# Nanobody mutations against a Massilia DMP19 family protein

The target is a DMP19 family protein from Massilia, possibly a single domain of it: MEPGARGFMDECYEALEQAGQCIDRIAEPCRSALIVRGAMAIFHNGGCQYFFEGDFPDKPDYAMIVEAFRRVGLTGIADDLAGLVALFPFEAPHLHVEKRMALLDDPSPDFDTARARLDDRVFAIDCDQVDQVLDEYILRTRVR

Starting nanobody, numbered sequentially rather than by an antibody scheme: EVQLVESGGGLVQAGGSLRLSCVASGIKIYYGEMAWYRQPPGNERDWVATIIWDVPKYADSVKGRFTVSRDNAKNTLYLQMNSLEPEDTATYYCWDDDNKIWGQGTLVTVSS

Predicted starting complex, target first:
């Protein structure tokens, strides 16, 4: 009996709890599944604005989040996010919420365009579709 | 069987504090998306706060006064409400977005 993405996510939540909420200690497929599920939930609740105005859990480098999207097969989102992150004009943007907020409050036209493109792409995929993607990733990645 | 049960409501004077609890059973709420809503008397249900993993989001009317959190060991979602105002009077509901389940609600009355 396959419980779907929610069932596998419960396993991943338990692994995260046992790892002391340290994402780096989580093996695949759970690491990427946790990152993508959390990021998509945040995007669906408030787009790029919400995603960047707070710190993602455990404050991973945005490259780790981009790679998680790529691993699960959401390569369009991965590419758009990577392009958007590259437009932050300072180092280590994942560690500097105040600098991200300043940019969000007064964005360049390039940032605004990239933000809108990513928002359009994430809102084109609903929660059920995200769960299907994660389900397929988990199944094809687990060693039997 | 999946259930959400809220508690901690009551009567409190303006400026006071309350802590609401939402205990889940039949599911694990560790890091999933959960929310608090409230329904003032004679009005529609309004969003109050959401928590995804450990990332909170608040309605403007409660920012700085309310804090959403969860305790994984107790499978419980919390809403700490400080500096309560009469306008905060409502029935407060816990919402689990993953399972699409409401709790039964707990009444908060803030007197002036």
């Amino acid at each position: 009996m396959e419980p779907g993405a929610r069932g596998f996510m419960d396993e991943c939540y338990e692994a995260l709890e046992q790892a002391g909420q340290c994402i780096d200690r989580i093996a695949e497929p759970c690491r990427s599944a946790l990152i993508v599920r959390g990021a998509m939930a945040i995007f669906h609740n408030g787009g790029c604005q919400y995603f960047f105005e707070g710190d993602f859990p455990d404050k991973p480098d945005y490259a780790m989040i981009v790679e998680a999207f790529r691993r699960v097969g959401l390569t369009g989102i991965a590419d758009d996010l990577a392009g958007l992150v590259a437009l932050f004009p300072f180092e280590a943007p994942h560690l500097h919420v105040e600098k991200r907020m300043a940019l969000l409050d007064d964005p360049s036209p390039d940032f605004d365009t990239a933000r809108a493109r990513l928002d359009d792409r994430v809102f084109a995929i609903d929660c059920d579709q995200v769960d299907q993607v994660l389900d397929e990733y988990i199944l094809r990645t687990r060693v039997r | 069987e999946v259930q959400l049960v809220e508690s901690g409501g009551g009567l409190v004077q303006a400026g006071g504090s309350l802590r609401l609890s939402c205990v889940a059973s039949g599911i694990k709420i560790y890091y999933g998306e959960m929310a608090w809503y409230r329904q003032p008397p004679g009005n529609e249900r309004d969003w109050v706060a959401t928590i995804i993993w450990d990332v909170p989001k608040y309605a403007d009317s409660v920012k700085g006064r309310f804090t959403v959190s969860r305790d994984n060991a107790k499978n419980t979602l919390y809403l700490q409400m400080n500096s309560l105002e009469p306008e905060d009077t409502a029935t407060y509901y816990c919402w689990d977005d993953d399972n699409k389940i409401w709790g039964q609600g707990t009444l908060v009355t803030v007197s002036s």

Every structure and outcome described here is a computational prediction, not a measurement.

## 1. D98→L

The first round replaces D98 in the binder's CDR3 with leucine. The aspartate lies against target R6 and forms salt bridges with R6 and R37.

The variant ranks lower, so the starting design remains the template, the best design so far and the basis for the next mutation. L98 still touches R6, but the salt bridges disappear, as does the contact between binder D54 and target P57. A short acidic side chain probably suits these arginines better than a hydrocarbon does.

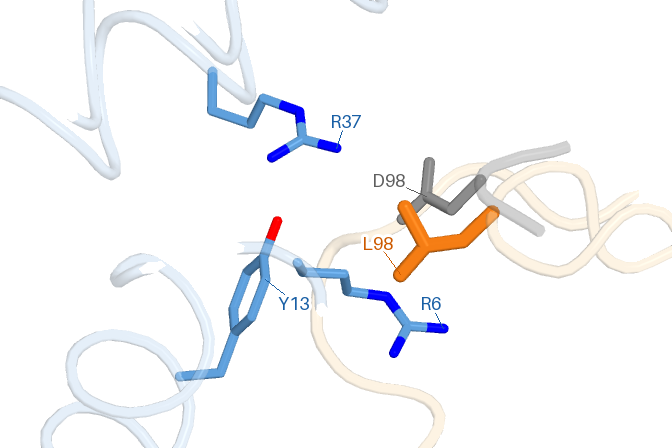
D98→L beside target R6, Y13 and R37, with the old side chain in gray, the new one in orange and target residues in blue. In every panel, a dashed line is a polar contact in that particular model; the text counts only contacts that most of the models share.

## 2. K57→G

Binder K57, in CDR2, hydrogen-bonds to the backbone of target N45 and rests against Y50. Glycine removes its side chain entirely.

This is a predicted loss. G57 makes a backbone hydrogen bond to Y50, but the lysine's contacts are gone and binder D54 leaves target P57. The new bond apparently cannot replace a long side chain lying against the tyrosine.

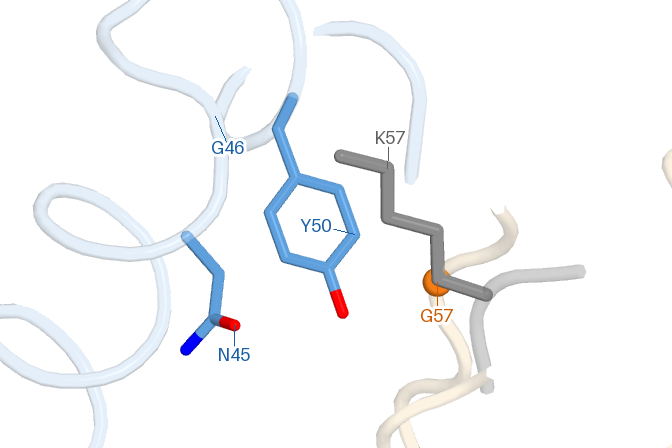
K57→G with target N45, G46 and Y50.

## 3. D54→W and D98→R

Two binder aspartates change together. D54 in CDR2, which touches target P57, becomes tryptophan, and D98, the partner of target R6 and R37, becomes arginine.

The pair comes out far behind in the prediction. The nanobody cannot be placed reliably, so there are no new contacts to interpret. Added bulk at position 54 and charge repulsion at 98 are both plausible causes, and this round cannot separate them.

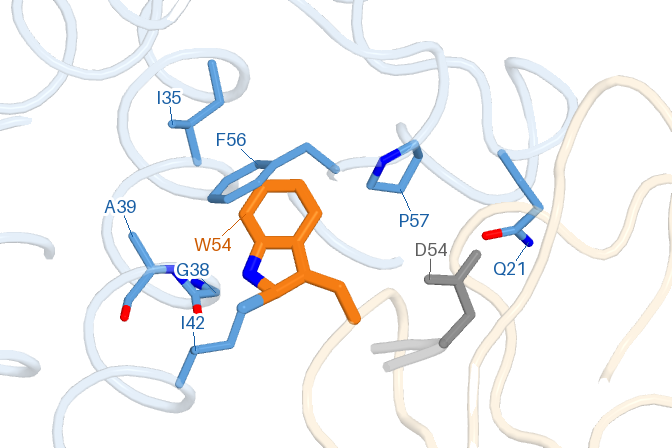
D54→W among target residues including Q21, I42, F56 and P57.

## 4. P56→F

P56, in the binder's CDR2, only grazes target Y50. Here it becomes phenylalanine.

The variant ranks far lower and has no dependable position on the target. Proline restricts the backbone, so it may help shape CDR2 despite making little contact itself. The larger ring may also be hard to accommodate.

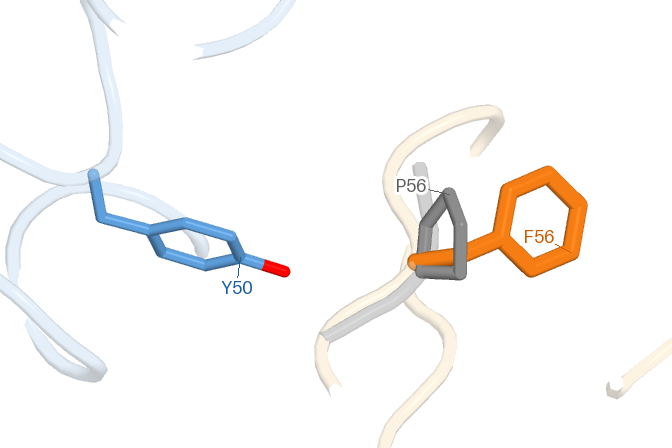
P56→F near target Y50, with the variant laid onto the template's pose.

## 5. Y31→H and E33→P

Both mutations fall in the binder's CDR1. Y31 contacts target Y13, L16 and Q21 and hydrogen-bonds to E17, while E33 hydrogen-bonds to target N45.

Together they give a predicted gain, and this design becomes the template. H31 stays against Y13 and hydrogen-bonds to Q21, and P33 settles on target A41. Binder D54 loses its contact with target P57. A smaller ring at 31 or a rigid, uncharged residue at 33 may fit the helical surface better, but neither mutation can be credited alone.

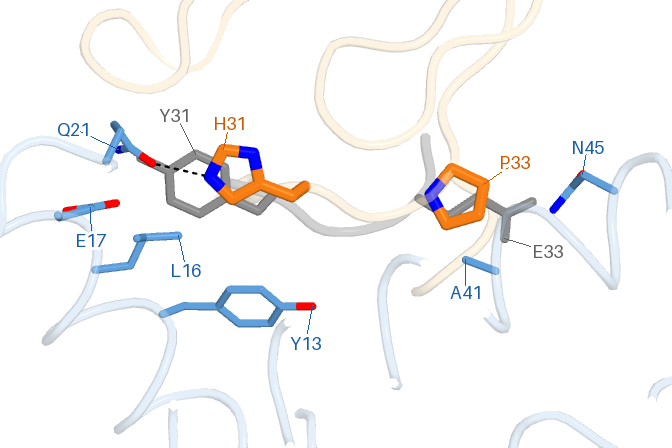
Y31→H and E33→P with target Y13, L16, E17, Q21, A41 and N45.

## 6. H31→T

The binder's new H31, which touches target Y13 and hydrogen-bonds to Q21, is exchanged for threonine.

The variant comes out ahead in the prediction, and T31 is carried forward. It merely brushes target Y13 and L16. Elsewhere, binder W53 and D54 pick up contacts with target F56 and P57 respectively, while binder D98 loses its packing and salt bridge with R6. The benefit may be indirect, with a small CDR1 residue letting CDR2 seat more closely.

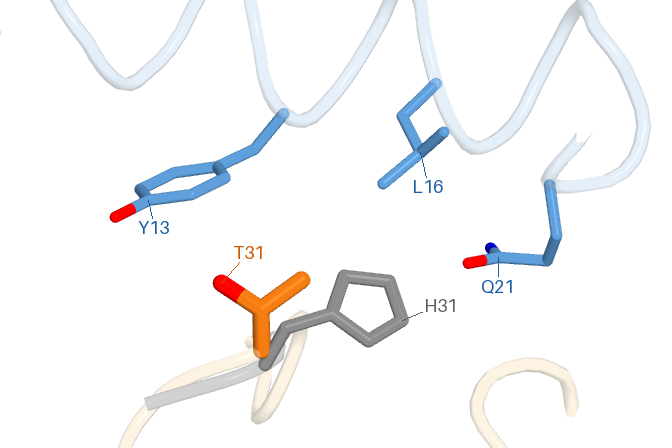
H31→T beside target Y13, L16 and Q21.

## 7. D97→E

Binder D97, in CDR3, has no consistent contact with the target. Glutamate keeps its charge and adds a methylene group.

The mutation is expected to enhance affinity and joins the template. E97 hydrogen-bonds to target N45, and binder Y30 gains a contact with target R6. The extra length probably brings the carboxylate within reach of N45, the former partner of binder E33.

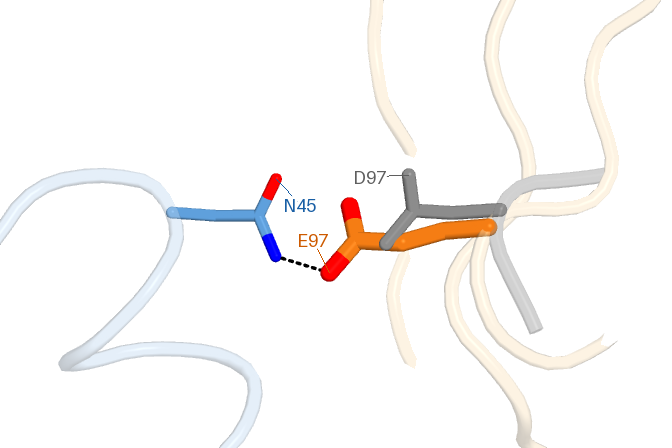
D97→E with target N45.

## 8. T50→S

T50, in the binder's CDR2, makes glancing contact with target N45 and Y50. Serine retains its hydroxyl and drops its methyl group.

This design ranks lower than the template. S50 skims only Y50, and the contacts of binder Y30 with target R6 and binder D54 with target P57 disappear. The methyl group may support nearby side chains, though such faint local contacts explain little.

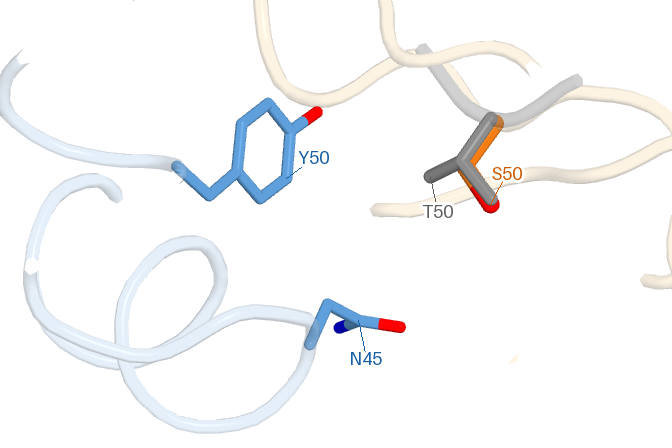
T50→S near target N45 and Y50.

## 9. V55→L

Leucine replaces binder V55, a CDR2 residue that nestles against target I42, Y50 and P57 and makes a backbone hydrogen bond to Y50.

A predicted loss follows, and valine stays. L55 keeps I42, Y50 and the hydrogen bond, but touches target G54 and D55 in place of P57. Target R6 regains its salt bridge with binder D98 and loses its contact with binder Y30. Compact valine seems to fit this site better, even though leucine reaches farther.

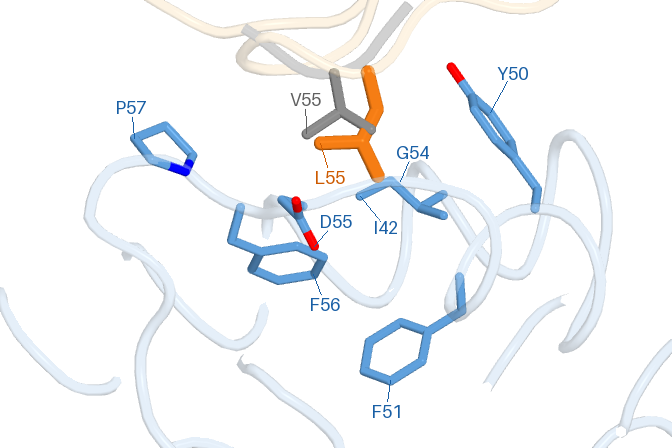
V55→L among target residues including I42, Y50, G54, D55 and P57.

## 10. D98→R

In the current template, binder D98 forms a salt bridge with target R37. This round reverses its charge with no accompanying mutation.

The predicted loss is large. R98 touches target R6 but puts positive charge close to both R6 and R37. Binder K28 loses its bonds to target R6 and E14, and binder Y30 comes off R6. Binder Y30, T31 and W53 gain contacts with target E17, Y13 and I35 respectively, yet repulsion among the arginines probably outweighs them.

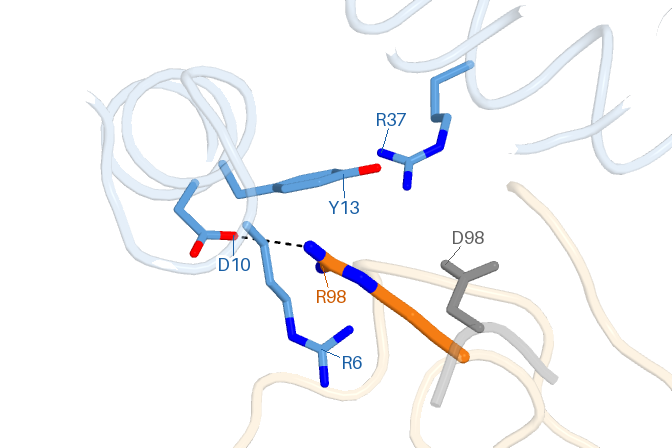
D98→R with target R6, D10, Y13 and R37.

## 11. I52→Y

Binder I52, in CDR2, sits against target A41, I42, N45 and Y50. It is mutated to tyrosine.

The variant falls far behind in the prediction, and no trustworthy arrangement of the complex emerges. Isoleucine probably fills a snug space against the target helix, where a long aromatic side chain with a polar tip would not fit.

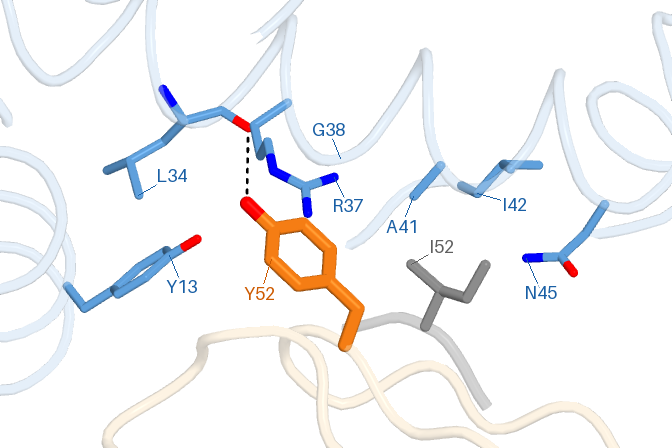
I52→Y among target residues including G38, A41, I42 and N45.

## 12. Y30→M and K57→E

In the binder's CDR1, Y30 lies across target R6, Y13, E14 and E17 and hydrogen-bonds to E14. It becomes methionine, while binder K57, which now contacts just target Y50, becomes glutamate.

The combination is expected to reduce affinity sharply. M30 retains only Y13. E57 still lies against Y50 but brings negative charge near target E53. Lost aromatic packing and charge repulsion could each contribute, and their shares are unknown.

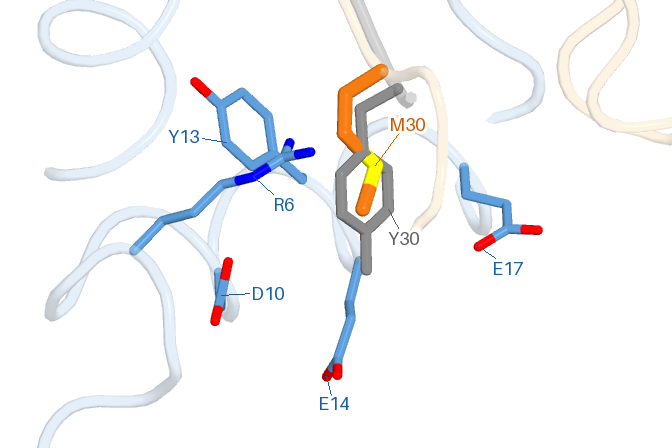
Y30→M with target R6, D10, Y13, E14 and E17.

## 13. K57→L

Binder K57 now changes alone, with leucine replacing the side chain that rests on target Y50.

The design ranks far lower, and the nanobody shifts on the target. L57 meets target I42 instead, binder P33 contacts target Y13 and R37, and binder W47 reaches target N45. Meanwhile, binder K28 loses its salt bridges with target E14 and E17, and binder Y30 parts from R6. Hydrophobicity alone appears insufficient at 57, where lysine's length and charge may help set the binder's orientation.

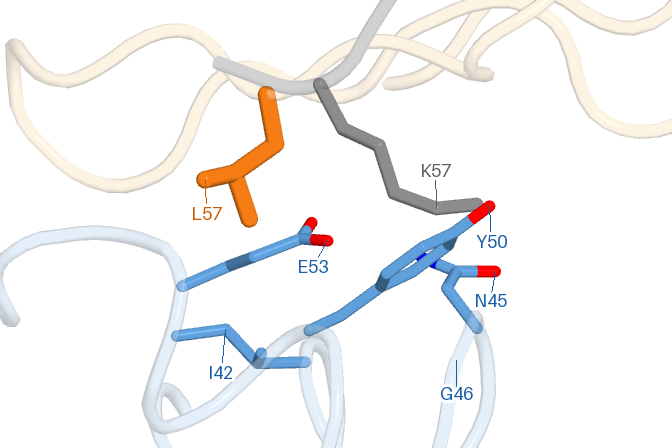
K57→L with target I42, N45, G46, Y50 and E53.

## 14. D54→F

Phenylalanine takes the place of binder D54, the CDR2 aspartate that leans on target P57.

The result is a large predicted loss. F54 contacts target Q21 instead, and binder T31 closes on target Y13. Binder K28 again loses its salt bridges, and binder Y30 its contact with target R6. A bulky ring here may disturb the interface as far away as CDR1, consistent with the tryptophan-containing variant in round 3.

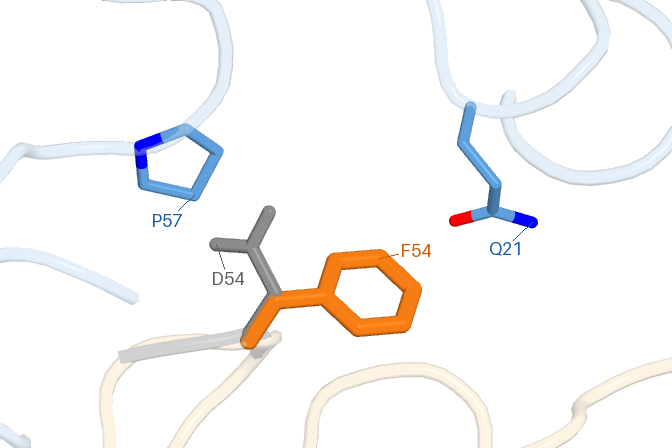
D54→F with target Q21 and P57.

## 15. V55→L and D98→E

Both mutations lengthen a binder side chain while preserving its character. V55 contacts target I42, Y50 and P57, and D98 pairs with target R37.

The variant comes out far behind in the prediction, leaving the template unchanged. L55 makes the same contacts as in round 9. E98 forms salt bridges with target R6 and R37 and hydrogen-bonds to Y13, while binder D54 loses P57. Because V55→L alone costs less on the same template, glutamate probably adds to the loss, although its favorable-looking contacts do not explain why.

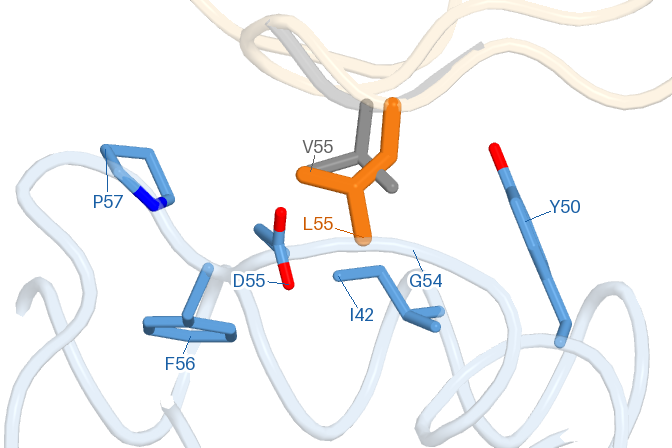
V55→L with target I42, Y50, G54, D55, F56 and P57.

## Final design

The best design is the template from round 7, which carries Y31→T, E33→P and D97→E. It ranks far higher than the starting nanobody, and its interface is predicted with confidence.

Final sequence: EVQLVESGGGLVQAGGSLRLSCVASGIKIYTGPMAWYRQPPGNERDWVATIIWDVPKYADSVKGRFTVSRDNAKNTLYLQMNSLEPEDTATYYCWDEDNKIWGQGTLVTVSS

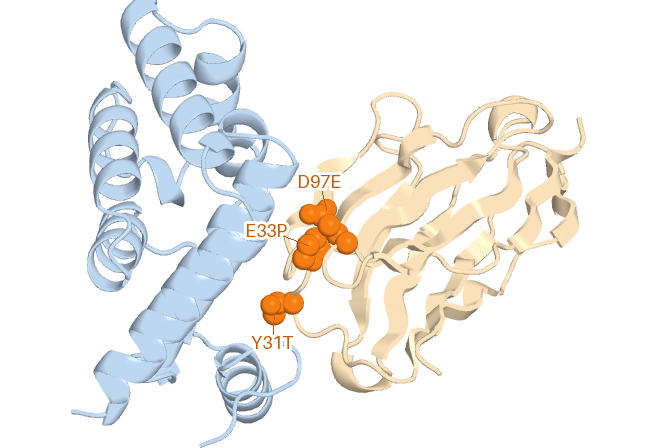
The whole final complex, with the target in pale blue, the binder in pale orange and side chains that differ from the start as orange spheres.

## What this target wants from a binder

The predictions favor a closely fitted hydrophobic patch in CDR2. Binder I52 and V55 supply compact, branched side chains around target I42 and Y50. Binder W53, never mutated here, spreads across target L16, L34, G38, F56 and P57. Around them, binder T50, D54, P56 and K57 are preferred to every replacement tried.

In CDR1, the favored design lays aromatic Y30 along target Y13, E14 and E17 and pairs positive K28 with those glutamates, though neither position is tested alone. Small threonine outranks histidine at 31, while proline at 33 is supported only as part of a double mutation. In CDR3, the predictions favor acids of particular lengths: glutamate at 97 to reach target N45, and aspartate at 98 to pair with target R37.

The predictions argue against large aromatic residues at binder positions 52, 54 and 56, leucine at 55, removal of the lysine at 57, and a hydrophobic or, above all, positive residue at 98. Added contacts alone are a poor guide, since leucine at 55 touches more of the target and ranks lower, whereas threonine at 31 touches less and ranks higher.